Scientist: The target is homeodomain-only protein from stony corals (Scleractinia), possibly just one domain of it.

Its sequence is: MADIMKRIGEDKEKSTALEDAFKSCRYPDSLSMTLLAADIGITEEEIENWFAARLTKWRKEEGFVPIAERAAILAQSMNKSTK

The starting design, a 73-residue minibinder, is: SSPVEEAKIARLLRIIKRAIRILKRPTPPRRRAIVRKIVRMIKREARRYAHSPAVRRAMRKFNAALREWRRRN

Computed backbone of the complex, before any changes:
């Protein structure tokens, strides 16, 4: 089965509304989630699952810097001196 | 009132406005339960801020839209 973010990602309008909502508030309260679900025509289970999955993705993006990228950043810092 | 409370009231007013739009739309029978849940949740939250004249005014509009919605559903 496709996960909730992939399935909703196929509907551009729903995806845009949900991403805008996440951008405004990563931790929406129950009322905000229920209202948005009704407004865009998805179920409460779908919106709860979407926000949970989206938050997991956001945490990975915020806390993850690939080792290759970190090594490049460190090398760049070390090469600041003039040659 | 505090800036934090004012921000919560402003958010509640936006939520009520959106809920009024939902109440004014046709509601497929499958969606009636979620609309009823939204009504309960909004009434509960509005009681917390009943001291606000703006919230009281918004809730009068909300209750009018809710009466019409119940007539149709």

Where do they meet?

Colleague: At a mostly helical site on the target, where L31, T34, L35 and A38 offer a largely nonpolar surface bordered by acidic D29, D39 and E44. All structures and binding effects here are computed, not measured.

Scientist: The start is the running best. Its I22, on helix 1, rests against target L35 and D39, and its loop residue R25 forms a salt bridge with D39. Is the mutant with I22Y and R25N weaker or stronger?

Colleague: Weaker, by prediction, so neither swap stays. No reliable pose emerges. Losing the charge pair or adding a bulky ring could be responsible.

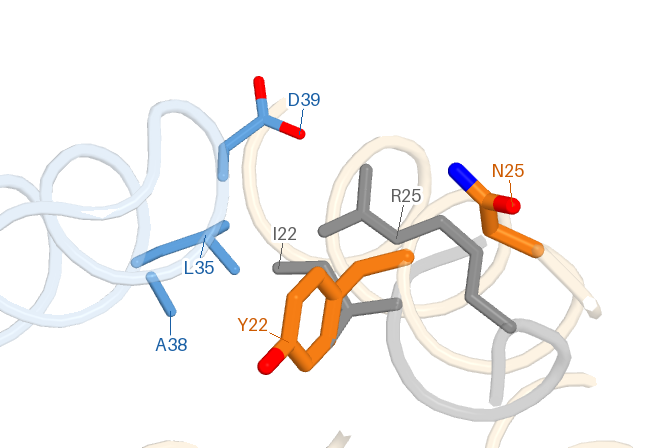
I22Y and R25N are shown near target L35, A38 and D39, with old side chains gray, new ones orange and target residues blue. Only one of the repeated predictions is pictured each time, with dashes for its possible hydrogen bonds; only those that persist from model to model count as bonds in the text.

Scientist: Binder I15, on helix 1, touches target L31 and L35, while I38, on helix 2, touches target T34 and L35. What's the likely effect of I15M with I38V?

Colleague: Likely a large gain in binding, making this the running best. M15 keeps both leucine contacts and adds target S32. V38 keeps the same partners, though binder R18 stops packing against L35. Flexible methionine may fit the surface better, but either swap could explain the gain.

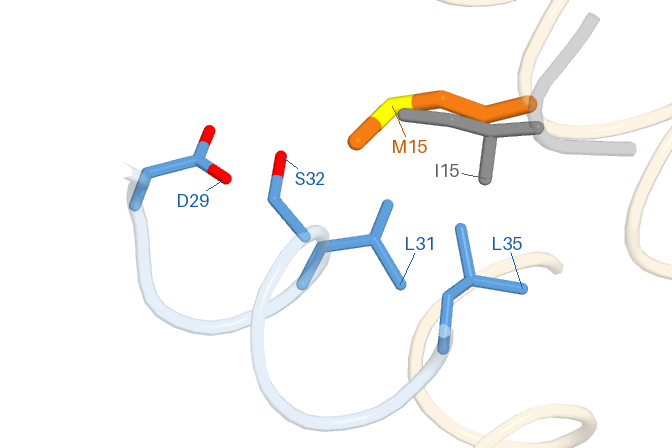
I15M is shown with target D29, L31, S32 and L35.

Scientist: On binder helix 2, I34 meets target T34, A37, A38 and E44, and M41 meets target S30, L31 and T34. In which direction do I34Y and M41K push binding?

Colleague: Sharply downward in the prediction, so both are dropped. The binder can't be placed with confidence. Tyrosine may crowd the target helix, or lysine may bring charge into a nonpolar patch.

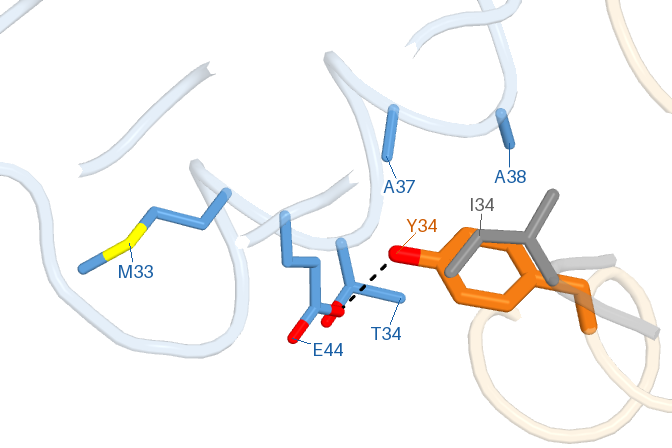
I34Y is shown with target M33, T34, A37, A38 and E44.

Scientist: Binder K37, on helix 2, lies against target T34 and E44, forming a salt bridge with the latter. With K37I, would the complex be more or less stable?

Colleague: Much less stable, as modelled, so K37 stays. There's no dependable pose, but isoleucine can't pair with glutamate, which suggests the salt bridge matters.

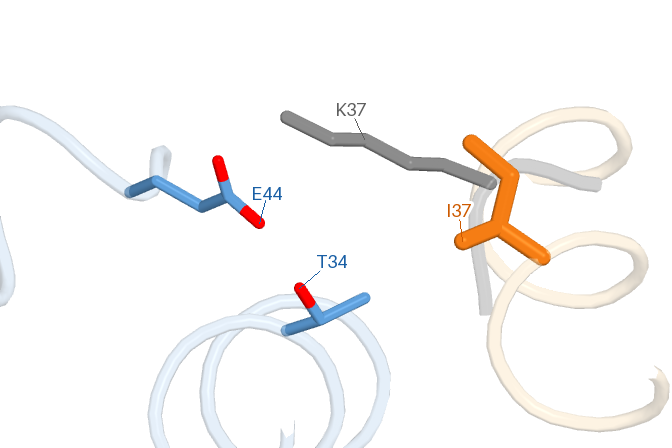
K37I is shown with target T34 and E44.

Scientist: Binder I22 now touches target A38 and D39, and binder I42, on helix 2, touches target L31. Weaker or stronger with I22V and I42K?

Colleague: Far weaker by prediction, and neither is kept. The binding geometry is uncertain. Lysine probably suits a leucine neighbour poorly, though the shorter valine may contribute too.

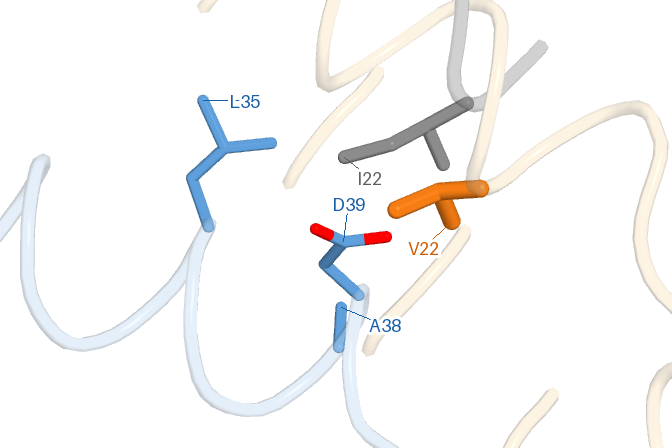
I22V is shown with target L35, A38 and D39.

Scientist: Binder R11, on helix 1, makes a salt bridge to target D29 and a hydrogen bond to S32. Binder R31, on helix 2, leans on target G41. What's the likely effect of R11H with R31Q?

Colleague: Likely a gain in binding, and both join the running best. H11 hydrogen-bonds to target D29 and S32, while Q31 only grazes target A38 and G41. Binder R25 gains a hydrogen bond to the A38 backbone and packing against target D39, as binder R18 loses its D39 salt bridge. The polar edges may fit better, but neither swap is tested alone.

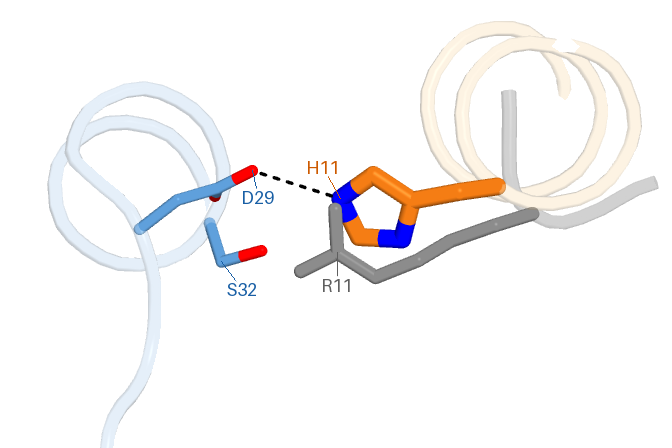
R11H is shown with target D29 and S32.

Scientist: So binder H11 bonds to target D29 and S32, and binder I42 still touches target L31. Which way do H11W and I42N push binding?

Colleague: Downward, as computed, so the running best stands. W11 bonds to D29 and lies against D29 and L31, but loses S32. N42 just brushes target L31 and L35. The lost hydrogen bond or the thinner nonpolar packing could explain it.

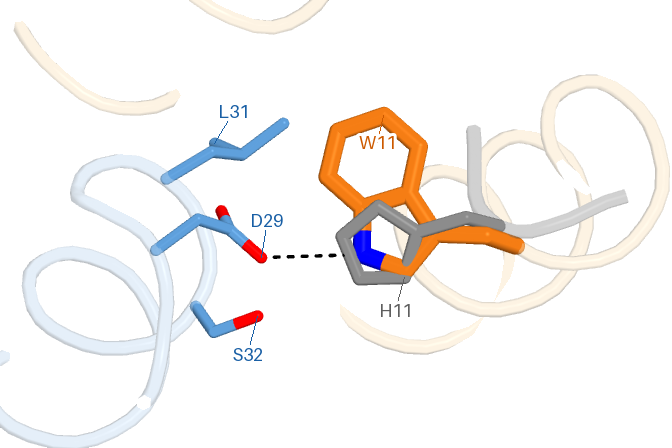
H11W is shown with target D29, L31 and S32.

Scientist: On binder helix 1, R18 rests on target L35, and I22 on target A38 and D39. Would R18K with I22T make the complex more or less stable?

Colleague: About equally stable in the prediction, so neither carries forward. K18 still meets L35, while T22 makes only faint contact with L35 and D39. This edge seems to tolerate modest changes.

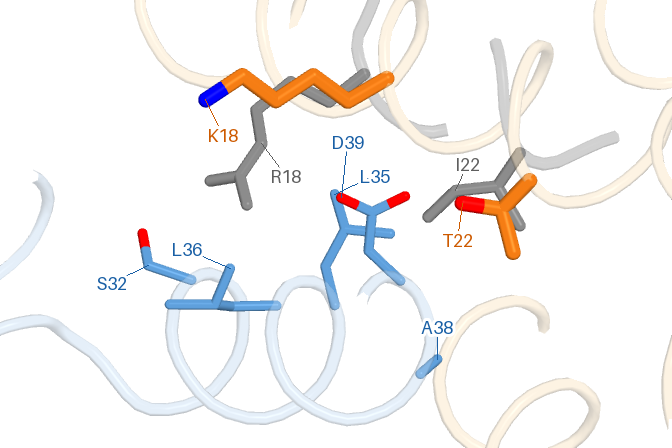
I22T and R18K are shown with target S32, L35, L36, A38 and D39.

Scientist: Staying with binder R18, which lies against target L35, is the R18I mutant weaker or stronger?

Colleague: Neither, by prediction, and R18 remains. I18 packs against target L35 and D39, suggesting that a positive charge is dispensable at this position.

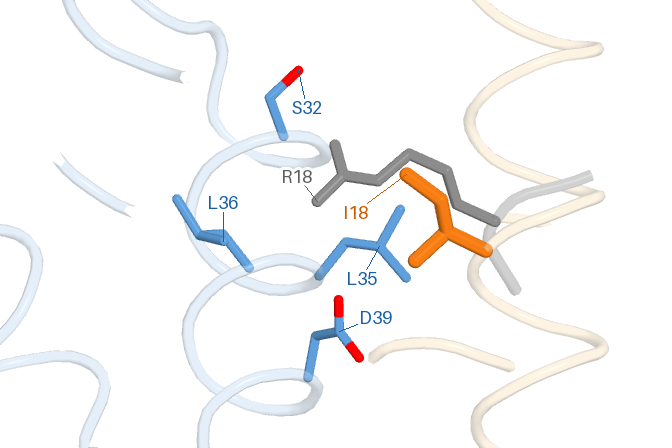
R18I is shown with target S32, L35, L36 and D39.

Scientist: Binder H11 hydrogen-bonds to target D29 and S32, and binder M41 covers target S30, L31 and T34. What's the likely effect of H11F with M41F?

Colleague: Likely a large loss in binding, so both are set aside. F11 touches D29 without either hydrogen bond, F41 keeps L31 and T34 but loses S30, and binder M15 loses target S32. Phenylalanine lacks histidine's polar atoms and methionine's flexibility, and either could matter.

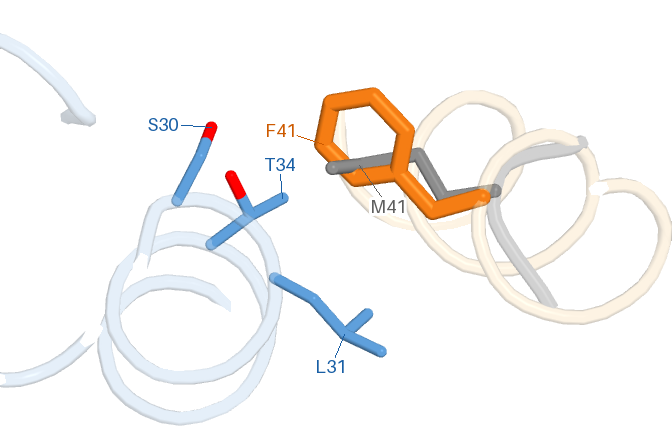
M41F is shown with target S30, L31 and T34.

Scientist: Binder V38 sits against target T34 and L35. In which direction does V38L push binding?

Colleague: Upward, as modelled, giving a new running best. L38 has the same partners. Binder I22 picks up target L35 and binder Q31 settles against target G41, while binder I42 eases off target L31. Leucine's longer reach plausibly fills the middle of the interface better.

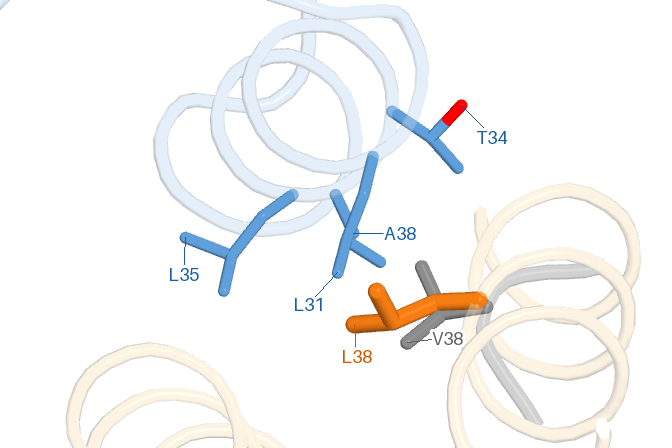
V38L is shown with target L31, T34, L35 and A38.

Scientist: Binder I34 contacts target T34, A37, A38 and E44, and binder L38 contacts target T34 and L35. With I34H and L38N, would the complex be more or less stable?

Colleague: Far less stable by prediction, so neither stays. Both new side chains hydrogen-bond to target T34 and retain most of the packing partners. Elsewhere, binder H11 and I42 regain target S32 and L31 respectively, while binder Q31 and K37 lose target G41 and T34. The new hydrogen bonds probably don't repay the cost of taking polar groups out of water.

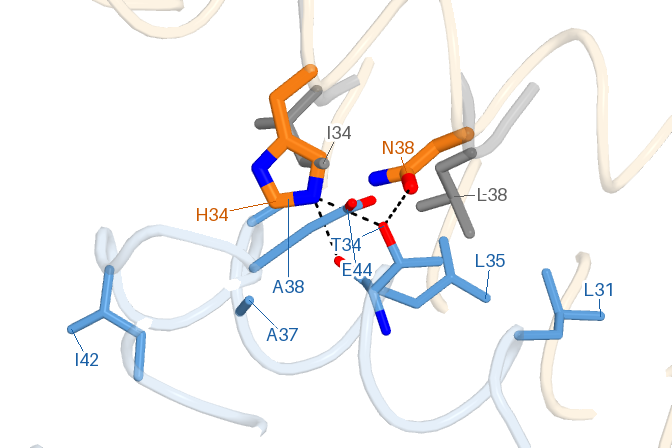
I34H and L38N are shown with target L31, T34, L35, A37, A38, I42 and E44.

Scientist: Binder K17, on helix 1, has no lasting target contact, whereas I34 meets target T34, A37, A38 and E44. Weaker or stronger with K17E and I34N?

Colleague: Predicted weaker, leaving the running best unchanged. N34 hydrogen-bonds to the target's backbone at A37 and I42 and touches A37 and A38, but loses T34 and E44. Reduced packing is a plausible cause, although E17 also adds negative charge to a binder facing an acidic site.

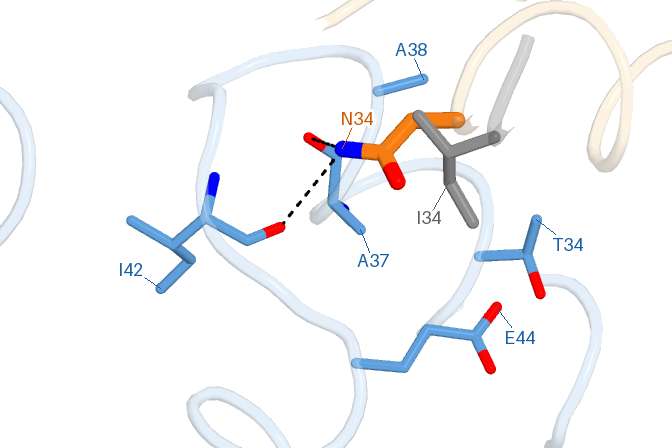
I34N is shown with target T34, A37, A38, I42 and E44.

Scientist: Binder L38 nestles against target T34 and L35. What's the likely effect of L38W?

Colleague: Likely a large loss in binding, so leucine stays. W38 keeps those partners, binder R21 gains a salt bridge to target D39, and binder I42 regains target L31. However, binder I34 loses target A37 and A38, and binder Q31 loses target G41. The large ring may wedge that end of helix 2 away.

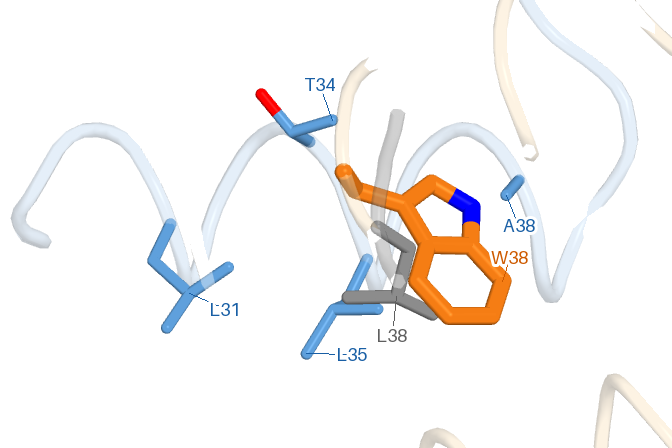
L38W is shown with target L31, T34, L35 and A38.

Scientist: Binder I42 only skims target L31 in the running best. Which way does I42W push binding?

Colleague: Steeply downward in the prediction, so I42 is retained. Without a trustworthy pose, contacts can't explain it. There may simply be no room for tryptophan.

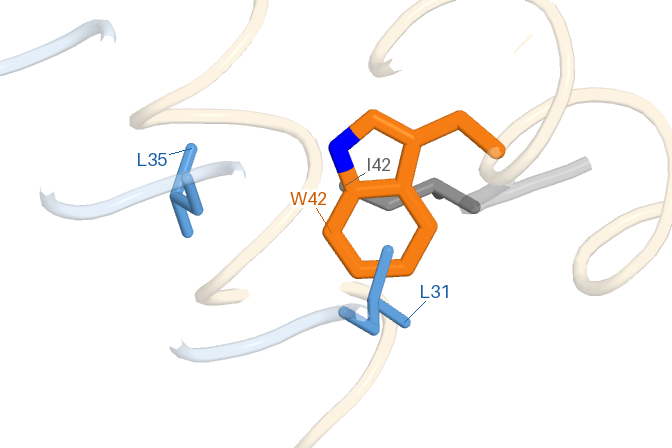
I42W is shown with target L31 and L35.

Scientist: Binder M15 lies across target L31 and L35. Would M15F leave the complex more or less stable?

Colleague: Less stable, as computed, so methionine stays. F15 touches both leucines and target S32, but binder H11 loses its hydrogen bond to target D29. The rigid ring may displace that neighbour one helical turn away.

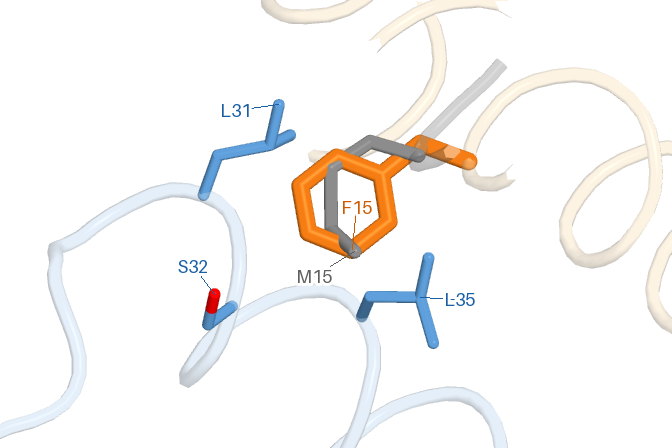
M15F is shown with target L31, S32 and L35.

Scientist: Which design ranks best overall?

Colleague: The mutant carrying R11H, I15M, R31Q and I38L relative to the start. Its predicted binding is far better, and its interface is modelled with confidence.

Its sequence is: SSPVEEAKIAHLLRMIKRAIRILKRPTPPRQRAIVRKLVRMIKREARRYAHSPAVRRAMRKFNAALREWRRRN

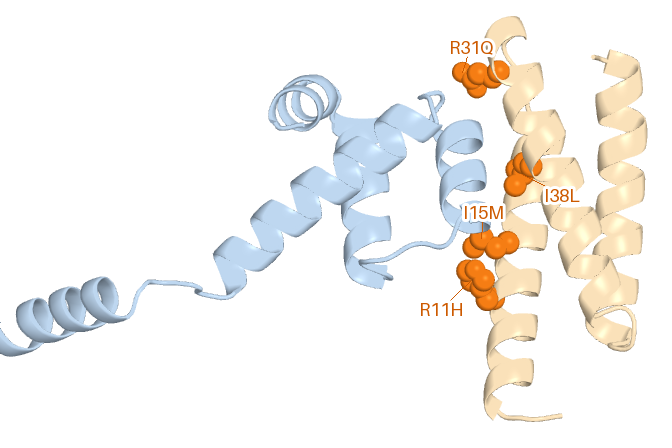
The whole final complex is shown with the target pale blue, the binder pale orange and side chains that differ from the start as orange spheres.

Scientist: What does this target want from a binder?

Colleague: The predictions favor medium-sized nonpolar side chains over target L31, T34, L35 and A38, supplied by binder M15, I34, L38 and M41. Single swaps give the clearest evidence: leucine beats valine and tryptophan at binder position 38, and methionine beats phenylalanine at 15. The case for I34 and M41 rests on paired swaps.

Around that core, they favor polar partners for the acids: binder K37 for target E44 and, less certainly, binder H11 for target D29 and binder R25 for target D39. Binder position 18 appears tolerant.

They argue against bulky aromatics at binder positions 15, 38 and 42, and against removing the charge at 37. Every mutant with a polar or charged side chain at 34, 38, 41 or 42 also ranks lower, even with new hydrogen bonds, though each carries a second swap.